The starting design is a 75-residue minibinder set against a DinB superfamily protein from Bacteroidota.

Target sequence: MHGQEFNKLFQRDLDKLMTEMESYPNYESLWVKVEGINNSAGNLIMHLCGNLQHFIGAQMAKSGYVRERDFEFAGKLSFDELKNEINTTKKVLDGYFTQMNSSSLDDKFPIDHFGHPVTNRFFLMHLQGHLNYHLGQINYHRRILS

Starting binder sequence: SRLADIARRLQPVAKRLAEQILERGESDPEAQRLLREFEAIKREAGPNVNAVQAQFDDSEFTDSEEDLVFILMQQ

This is the structural model for those sequences.
Amino acid sequence: MHGQEFNKLFQRDLDKLMTEMESYPNYESLWVKVEGINNSAGNLIMHLCGNLQHFIGAQMAKSGYVRERDFEFAGKLSFDELKNEINTTKKVLDGYFTQMNSSSLDDKFPIDHFGHPVTNRFFLMHLQGHLNYHLGQINYHRRILS
Amino acid sequence: SRLADIARRLQPVAKRLAEQILERGESDPEAQRLLREFEAIKREAGPNVNAVQAQFDDSEFTDSEEDLVFILMQQ
Repeated sequence: MHGQEFNKLFQRDLDKLMTEMESYPNYESLWVKVEGINNSAGNLIMHLCGNLQHFIGAQMAKSGYVRERDFEFAGKLSFDELKNEINTTKKVLDGYFTQMNSSSLDDKFPIDHFGHPVTNRFFLMHLQGHLNYHLGQINYHRRILS
Repeated sequence: SRLADIARRLQPVAKRLAEQILERGESDPEAQRLLREFEAIKREAGPNVNAVQAQFDDSEFTDSEEDLVFILMQQ
């Protein structure tokens, strides 16, 4: 898999994230905690956007993004702010993948995030899995509230 | 509930395991002891591992801990 294919999958799944958010019954339901799912959808959306902008944007693309992980789980954004976060994340990822050299995928990721060396390719695959994992939680959270 | 009780017991073990791996490496004897404890509790979830994981308070983890625990839960 090379950069163009990663971008197609991330854009597809961030579009799914937008669709999930827009399919909630109302703004307040985004922030409800339900039994069996410890995080609200609003916080999971903030988390996913912060996660991707940090690891792909700041770490790989050197975007200067500064992550506020505590705020991702404890804060709250308006509907328009959440929409903007998803669109910004899509733009940051699209910019990186259209400019990157696919040979860099086999280079070592700059930090030992997992306690051992991994390639950029491995870490991008992890991030794609992480995005889909939380998309699944958000879908079921929405369906419980519907 | 049974799944909530499993999650309550598993999350602190998962956090200690991730901390030990990050500090000392996966081969470290204490990391291996914690891994066996983690796997024993996770086994109680049977087919419901994702339901147990959904009950974790992700705010209790650092980024690296969260990502390690994500991988460990799915193995």

The binder's third helix meets target Gly36, Asn38 and Tyr133, and the following loop runs past target Asn39, Arg69 and Phe73. Its fourth helix turns Asp63, Glu66 and Asp67 toward a patch of target arginines and histidines, while binder Leu22, Leu68 and Ile71 gather around target Phe114. All structures and effects here come from computer prediction, not measurement. Each round makes one substitution in the running best binder.

## Round 1: Gln53

If the starting design acquires Gln53 to His, which way does predicted binding move? Downward, most likely. Gln53 rests against target Tyr133, whereas the histidine variant cannot be placed reliably on the target. A rigid ring may fit here less well than a flexible amide. Gln53 stays.

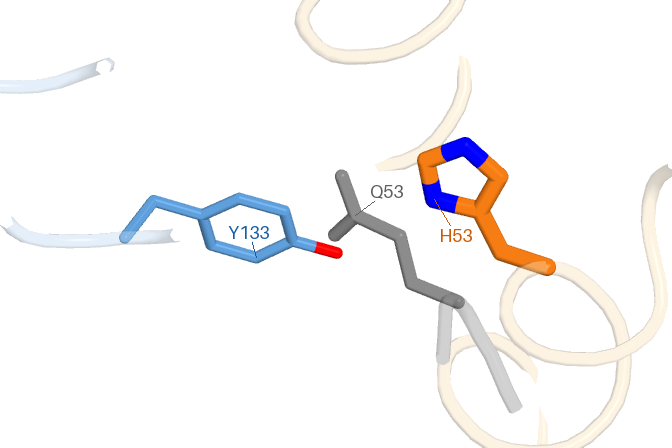
Gln53 to His beside target Tyr133, with the old side chain gray, the new one orange and the target blue. In every panel, a dashed line is a polar contact in that particular model; the text follows the consensus of the predictions, so the two can differ.

## Round 2: Ser64

Does Ser64 to Glu improve predicted binding, or is it a liability? It is a serious liability. Ser64 hydrogen-bonds to the backbone and side chain of target His113. Glutamate leaves the binder's placement uncertain, perhaps because this close approach cannot accommodate a longer, charged group. Serine remains.

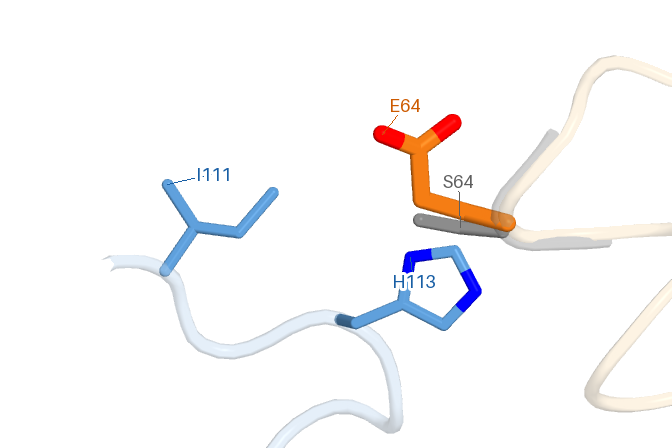
Ser64 to Glu, with target Ile111 and His113.

## Round 3: Leu22

Is the target expected to be bound less tightly after Leu22 to Phe? Yes, far less tightly. Leu22 reaches from the first helix to target Phe114. No dependable complex emerges with phenylalanine, so crowding by its ring is only a possible explanation. Leucine is kept.

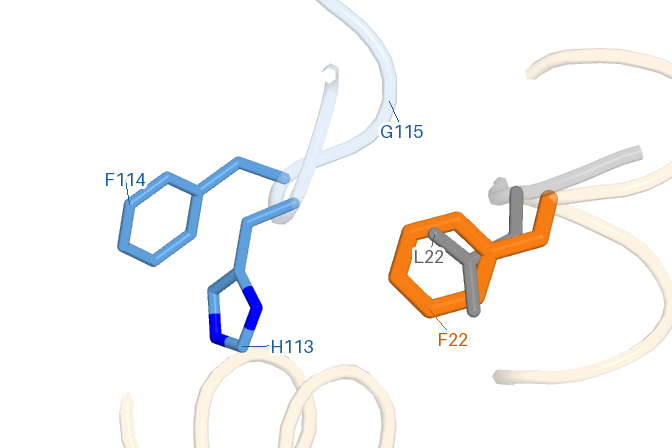
Leu22 to Phe, with target His113, Phe114 and Gly115.

## Round 4: Asp58

Could Asp58 to Leu boost predicted affinity? Yes, it likely does. The loop residue trades a side-chain hydrogen bond to target Asn39 for packing against it, still touching target Phe73 and bonding through its backbone to target Arg69. The backbones of binder Gln55 and Phe56 gain hydrogen bonds to target Asn38 and Asn39, respectively. A nonpolar side chain may seat this stretch better. Leu58 is carried forward.

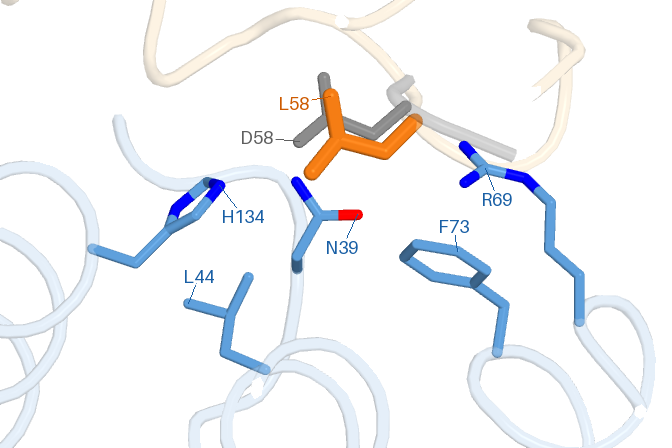
Asp58 to Leu, with target Asn39, Leu44, Arg69 and Phe73.

## Round 5: Phe70

If the running best acquires Phe70 to Arg, where does predicted binding go? Upward, most likely. In the fourth helix, phenylalanine lies against target His126 and Tyr133, while arginine lies against target His130 and Tyr133. Binder Gln53 switches from packing to hydrogen bonding with that tyrosine, and binder Glu66 gains a bond to target His134, though binder Asp67 leaves target Phe114. A flexible chain with a polar tip may better suit these polar rings. Arg70 joins the running best.

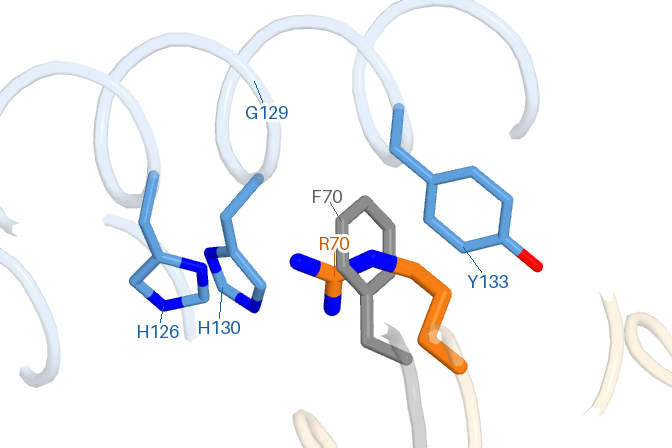
Phe70 to Arg, with target His126, His130 and Tyr133.

## Round 6: Leu58

Does Leu58 to Asp help modelled binding, or hurt it? It hurts. Aspartate recovers its hydrogen bond to target Asn39, but the backbone bonds from binder positions 55, 56 and 58 to target Asn38 and Asn39 disappear. Binder Arg70 also shifts from target His130 to His126. The reversal supports the idea that leucine helps seat the loop, and Leu58 stays.

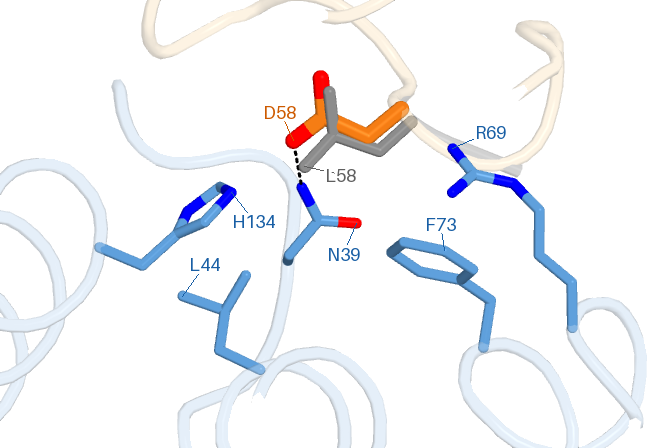
Leu58 to Asp, with target Asn39, Leu44, Arg69 and Phe73.

## Round 7: Ala54

Is a looser hold on the target predicted after Ala54 to Trp? No, a tighter one. Alanine, in the third helix, offers only a backbone hydrogen bond to target Asn38. Tryptophan keeps it, settles against target Ile37, Gln137 and Tyr140, and hydrogen-bonds to target Tyr133. Its broad ring, which carries an NH donor, appears to fill unused surface. Trp54 is adopted.

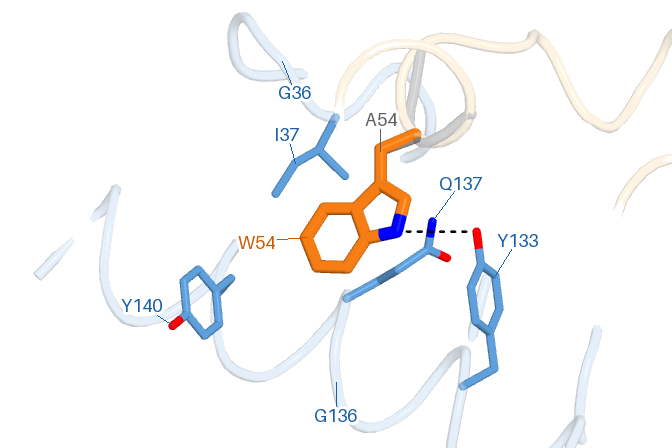
Ala54 to Trp, with target Ile37, Tyr133, Gln137 and Tyr140.

## Round 8: Glu66

Could Glu66 to Pro raise computed affinity? No, it likely lowers it sharply. Glu66 hydrogen-bonds to target His47, His130 and His134 and forms a salt bridge with target Arg69. Proline offers none of that chemistry and may distort the fourth helix. The variant has no trustworthy docked arrangement, and Glu66 remains.

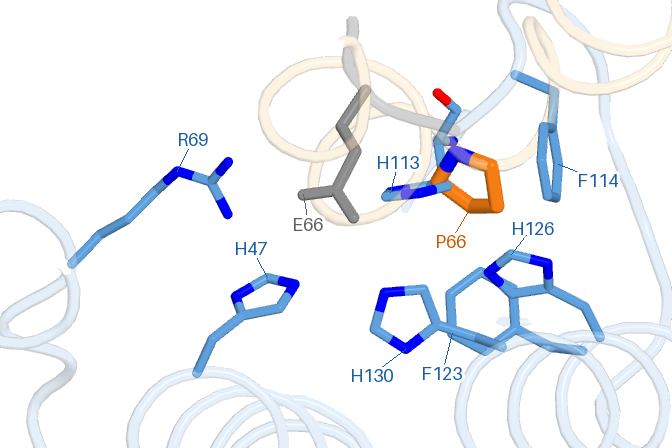
Glu66 to Pro, laid onto the earlier design's pose, with target His47, Arg69 and His130.

## Round 9: Asp67

With Asp67 to Gln in the running best, which way would predicted binding move? Steeply downward, most likely. Aspartate hydrogen-bonds to target His113 and His126, but glutamine holds only the latter. Binder Ser64 also loses its bond to the backbone of target His113. The extra length may disturb this snug region. Asp67 is retained.

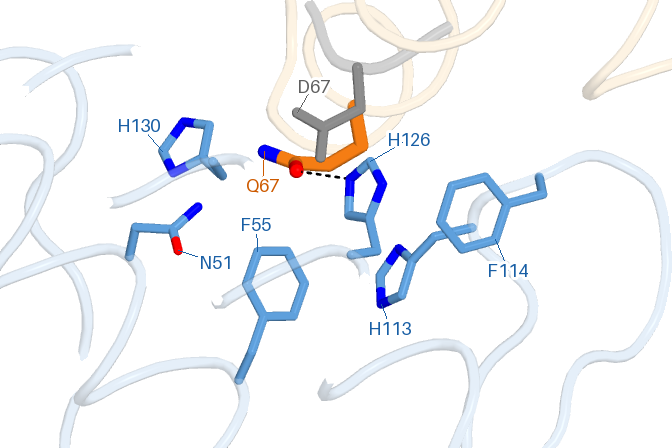
Asp67 to Gln, with target His113, Phe114 and His126.

## Round 10: Thr62

Is Thr62 to Glu an asset or a liability for predicted binding? A major liability. This loop threonine only grazes target Arg69, and glutamate finds no lasting partner, while binder Ser64 loses its hydrogen bonds to target His113. Threonine's own contacts do not explain so large a drop; it may help start the fourth helix. Thr62 stays.

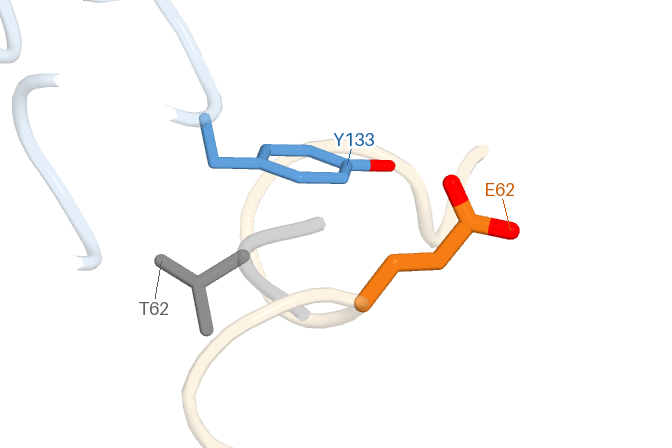
Thr62 to Glu, with the old binder laid onto the new pose and target Tyr133 drawn.

## Round 11: Asp63

Should we expect weaker binding after Asp63 to Leu? Yes, much weaker. Asp63 forms salt bridges with target Arg67 and Arg69 and touches target Phe55. Leucine cannot pair with those positive charges, which may be why no convincing complex is found. Aspartate is kept.

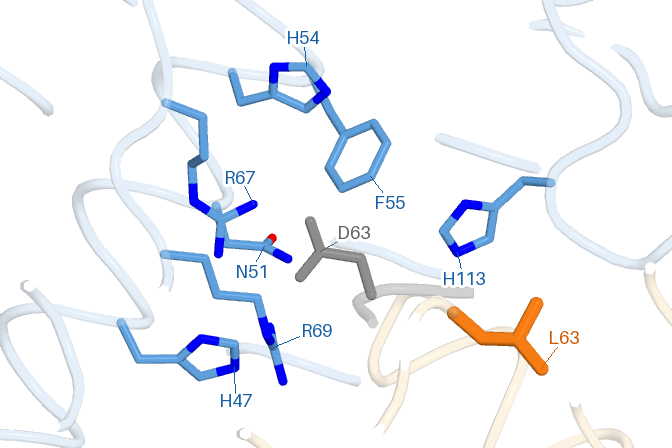
Asp63 to Leu, laid onto the earlier design's pose, with target Phe55, Arg67 and Arg69.

## Round 12: Leu58

Could Leu58 to Pro strengthen modelled binding? No, it likely weakens it. Proline still contacts target Asn39, Arg69 and Phe73, but it has no backbone NH, and the backbone bonds from binder positions 56 and 58 to target Asn39 vanish. Binder Glu66 also loses its bond to target His47. Nonpolar packing alone seems insufficient, and Leu58 remains.

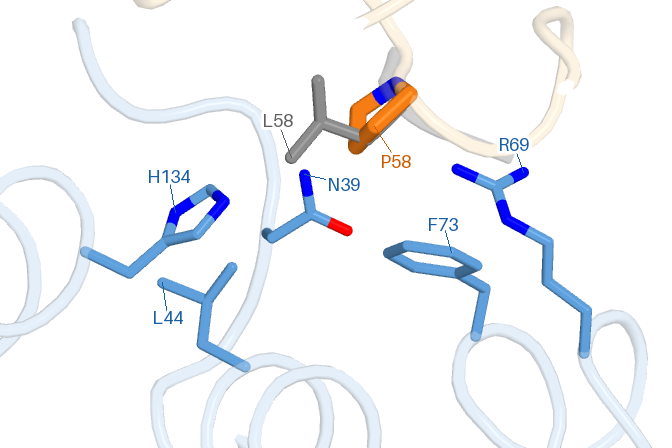
Leu58 to Pro, with target Asn39, Arg69 and Phe73.

## Round 13: Ser64

Suppose the running best acquires Ser64 to Ala: where does predicted binding move? Probably nowhere; it stays about level. Alanine gives up the hydrogen bonds to target His113 but still nestles against it. Taken with the glutamate result, this suggests that small size matters more than the hydroxyl. With no clear gain, Ser64 stays.

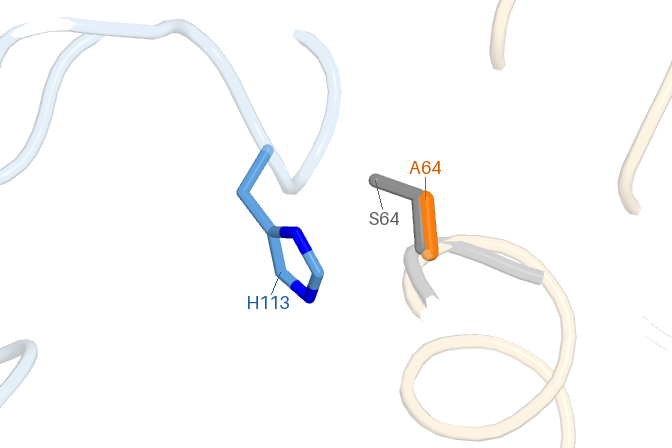
Ser64 to Ala, with target His113.

## Round 14: Trp54

Does Trp54 to Val improve computed binding, or impair it? It impairs it. Valine keeps the backbone bond to target Asn38 and touches target Gln137, but no longer reaches target Ile37, Tyr133 or Tyr140. Backbone bonds from binder Gln55 and Leu58 to target Asn38 and Asn39 also go. Valine seems too small for this surface, and Trp54 is retained.

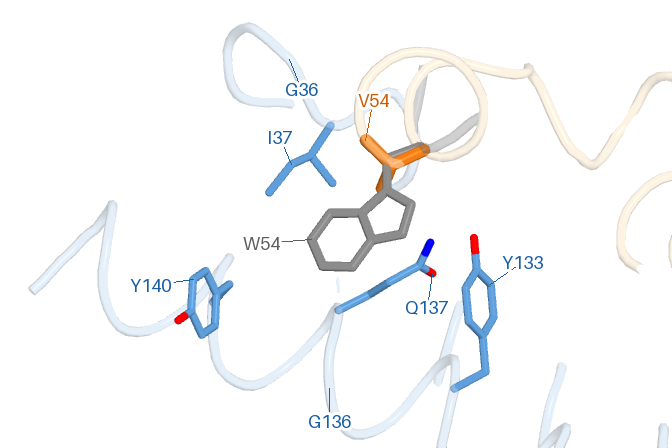
Trp54 to Val, with target Ile37, Tyr133, Gln137 and Tyr140.

## Round 15: Ala51

Will the modelled grip loosen after Ala51 to Tyr? Yes, it loosens. Either residue merely brushes target Gly36. One helical turn away, however, binder Trp54 loses its hydrogen bonds to target Asn38 and Tyr133. Tyrosine may nudge it out of place, and new packing of binder Trp54 on target Ile144 and binder Leu68 on target Phe114 apparently fails to compensate. Ala51 stays.

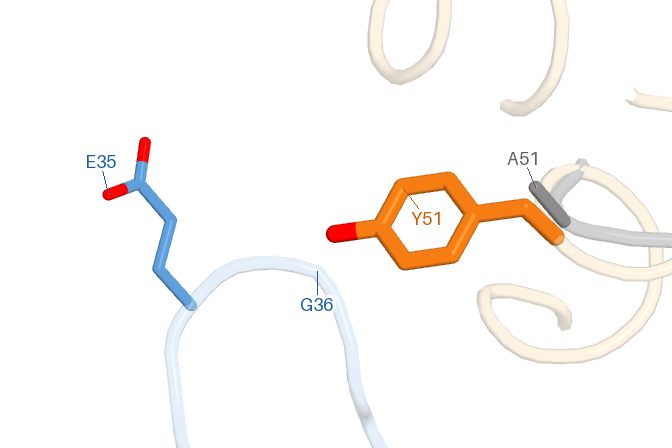
Ala51 to Tyr, with target Glu35 and Gly36.

## Round 16: Asp67

Could Asp67 to Ser boost predicted affinity? No, it likely stays about the same. Like aspartate, serine hydrogen-bonds to target His113 and His126, while some packing shifts from target His126 to Phe114. Given the glutamine result, a short polar side chain seems more important than negative charge. The running best keeps Asp67.

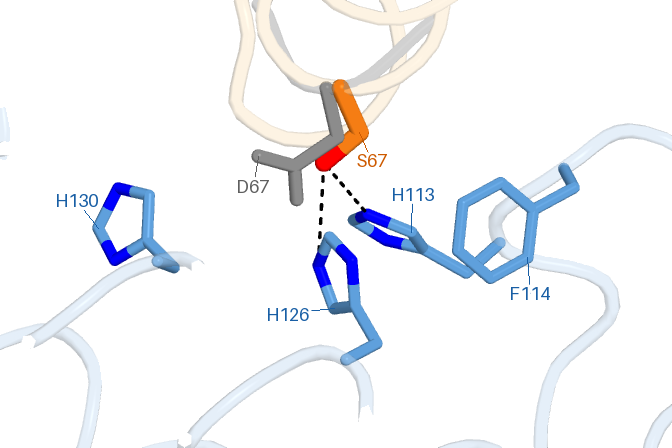
Asp67 to Ser, with target His113, Phe114 and His126.

## Round 17: Asp57

If the running best takes on Asp57 to Phe, which way does predicted binding go? Far downward, most likely. Asp57 has only glancing contact with target Asn38 and Asn39, yet the variant cannot be docked with any certainty. The contacts do not explain this, though aspartate may support the loop's shape. Asp57 remains.

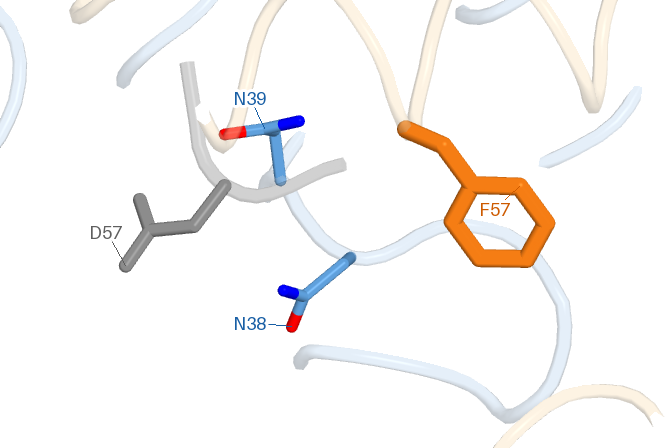
Asp57 to Phe, laid onto the earlier design's pose, with target Asn38 and Asn39.

## What the target wants

The best design overall combines Asp58 to Leu, Phe70 to Arg and Ala54 to Trp. It is predicted to bind far better than the start, with a confidently modelled interface.

Final binder sequence: SRLADIARRLQPVAKRLAEQILERGESDPEAQRLLREFEAIKREAGPNVNAVQWQFDLSEFTDSEEDLVRILMQQ

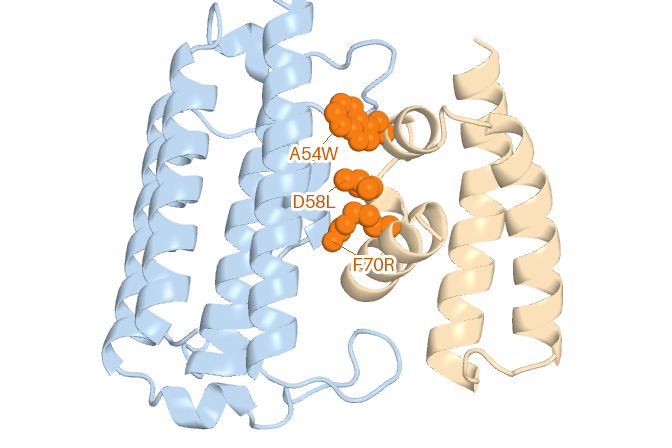
The final complex, with the target pale blue, the binder pale orange and side chains that differ from the start as orange spheres.

In the binder's third helix and the following loop, the predictions favor a large aromatic at position 54, where tryptophan spans target Ile37, Tyr133, Gln137 and Tyr140. At 58 they favor a nonpolar residue such as leucine, which meets target Phe73 and leaves the backbone free to bond with target Asn39.

In the fourth helix, they favor acidic residues at 63 and 66, facing target Arg67, Arg69 and the neighboring histidines. Beside target His113, binder position 64 does best small, and 67 short and polar. Arginine is preferred to phenylalanine at 70, against target Tyr133.

The predictions argue against proline at binder positions 58 and 66, histidine at 53, and the bulkier replacements tried at 22, 51, 64 and 67. They also favor keeping binder Asp57 and Thr62, where a substitution can be costly even though the original residue scarcely meets the target.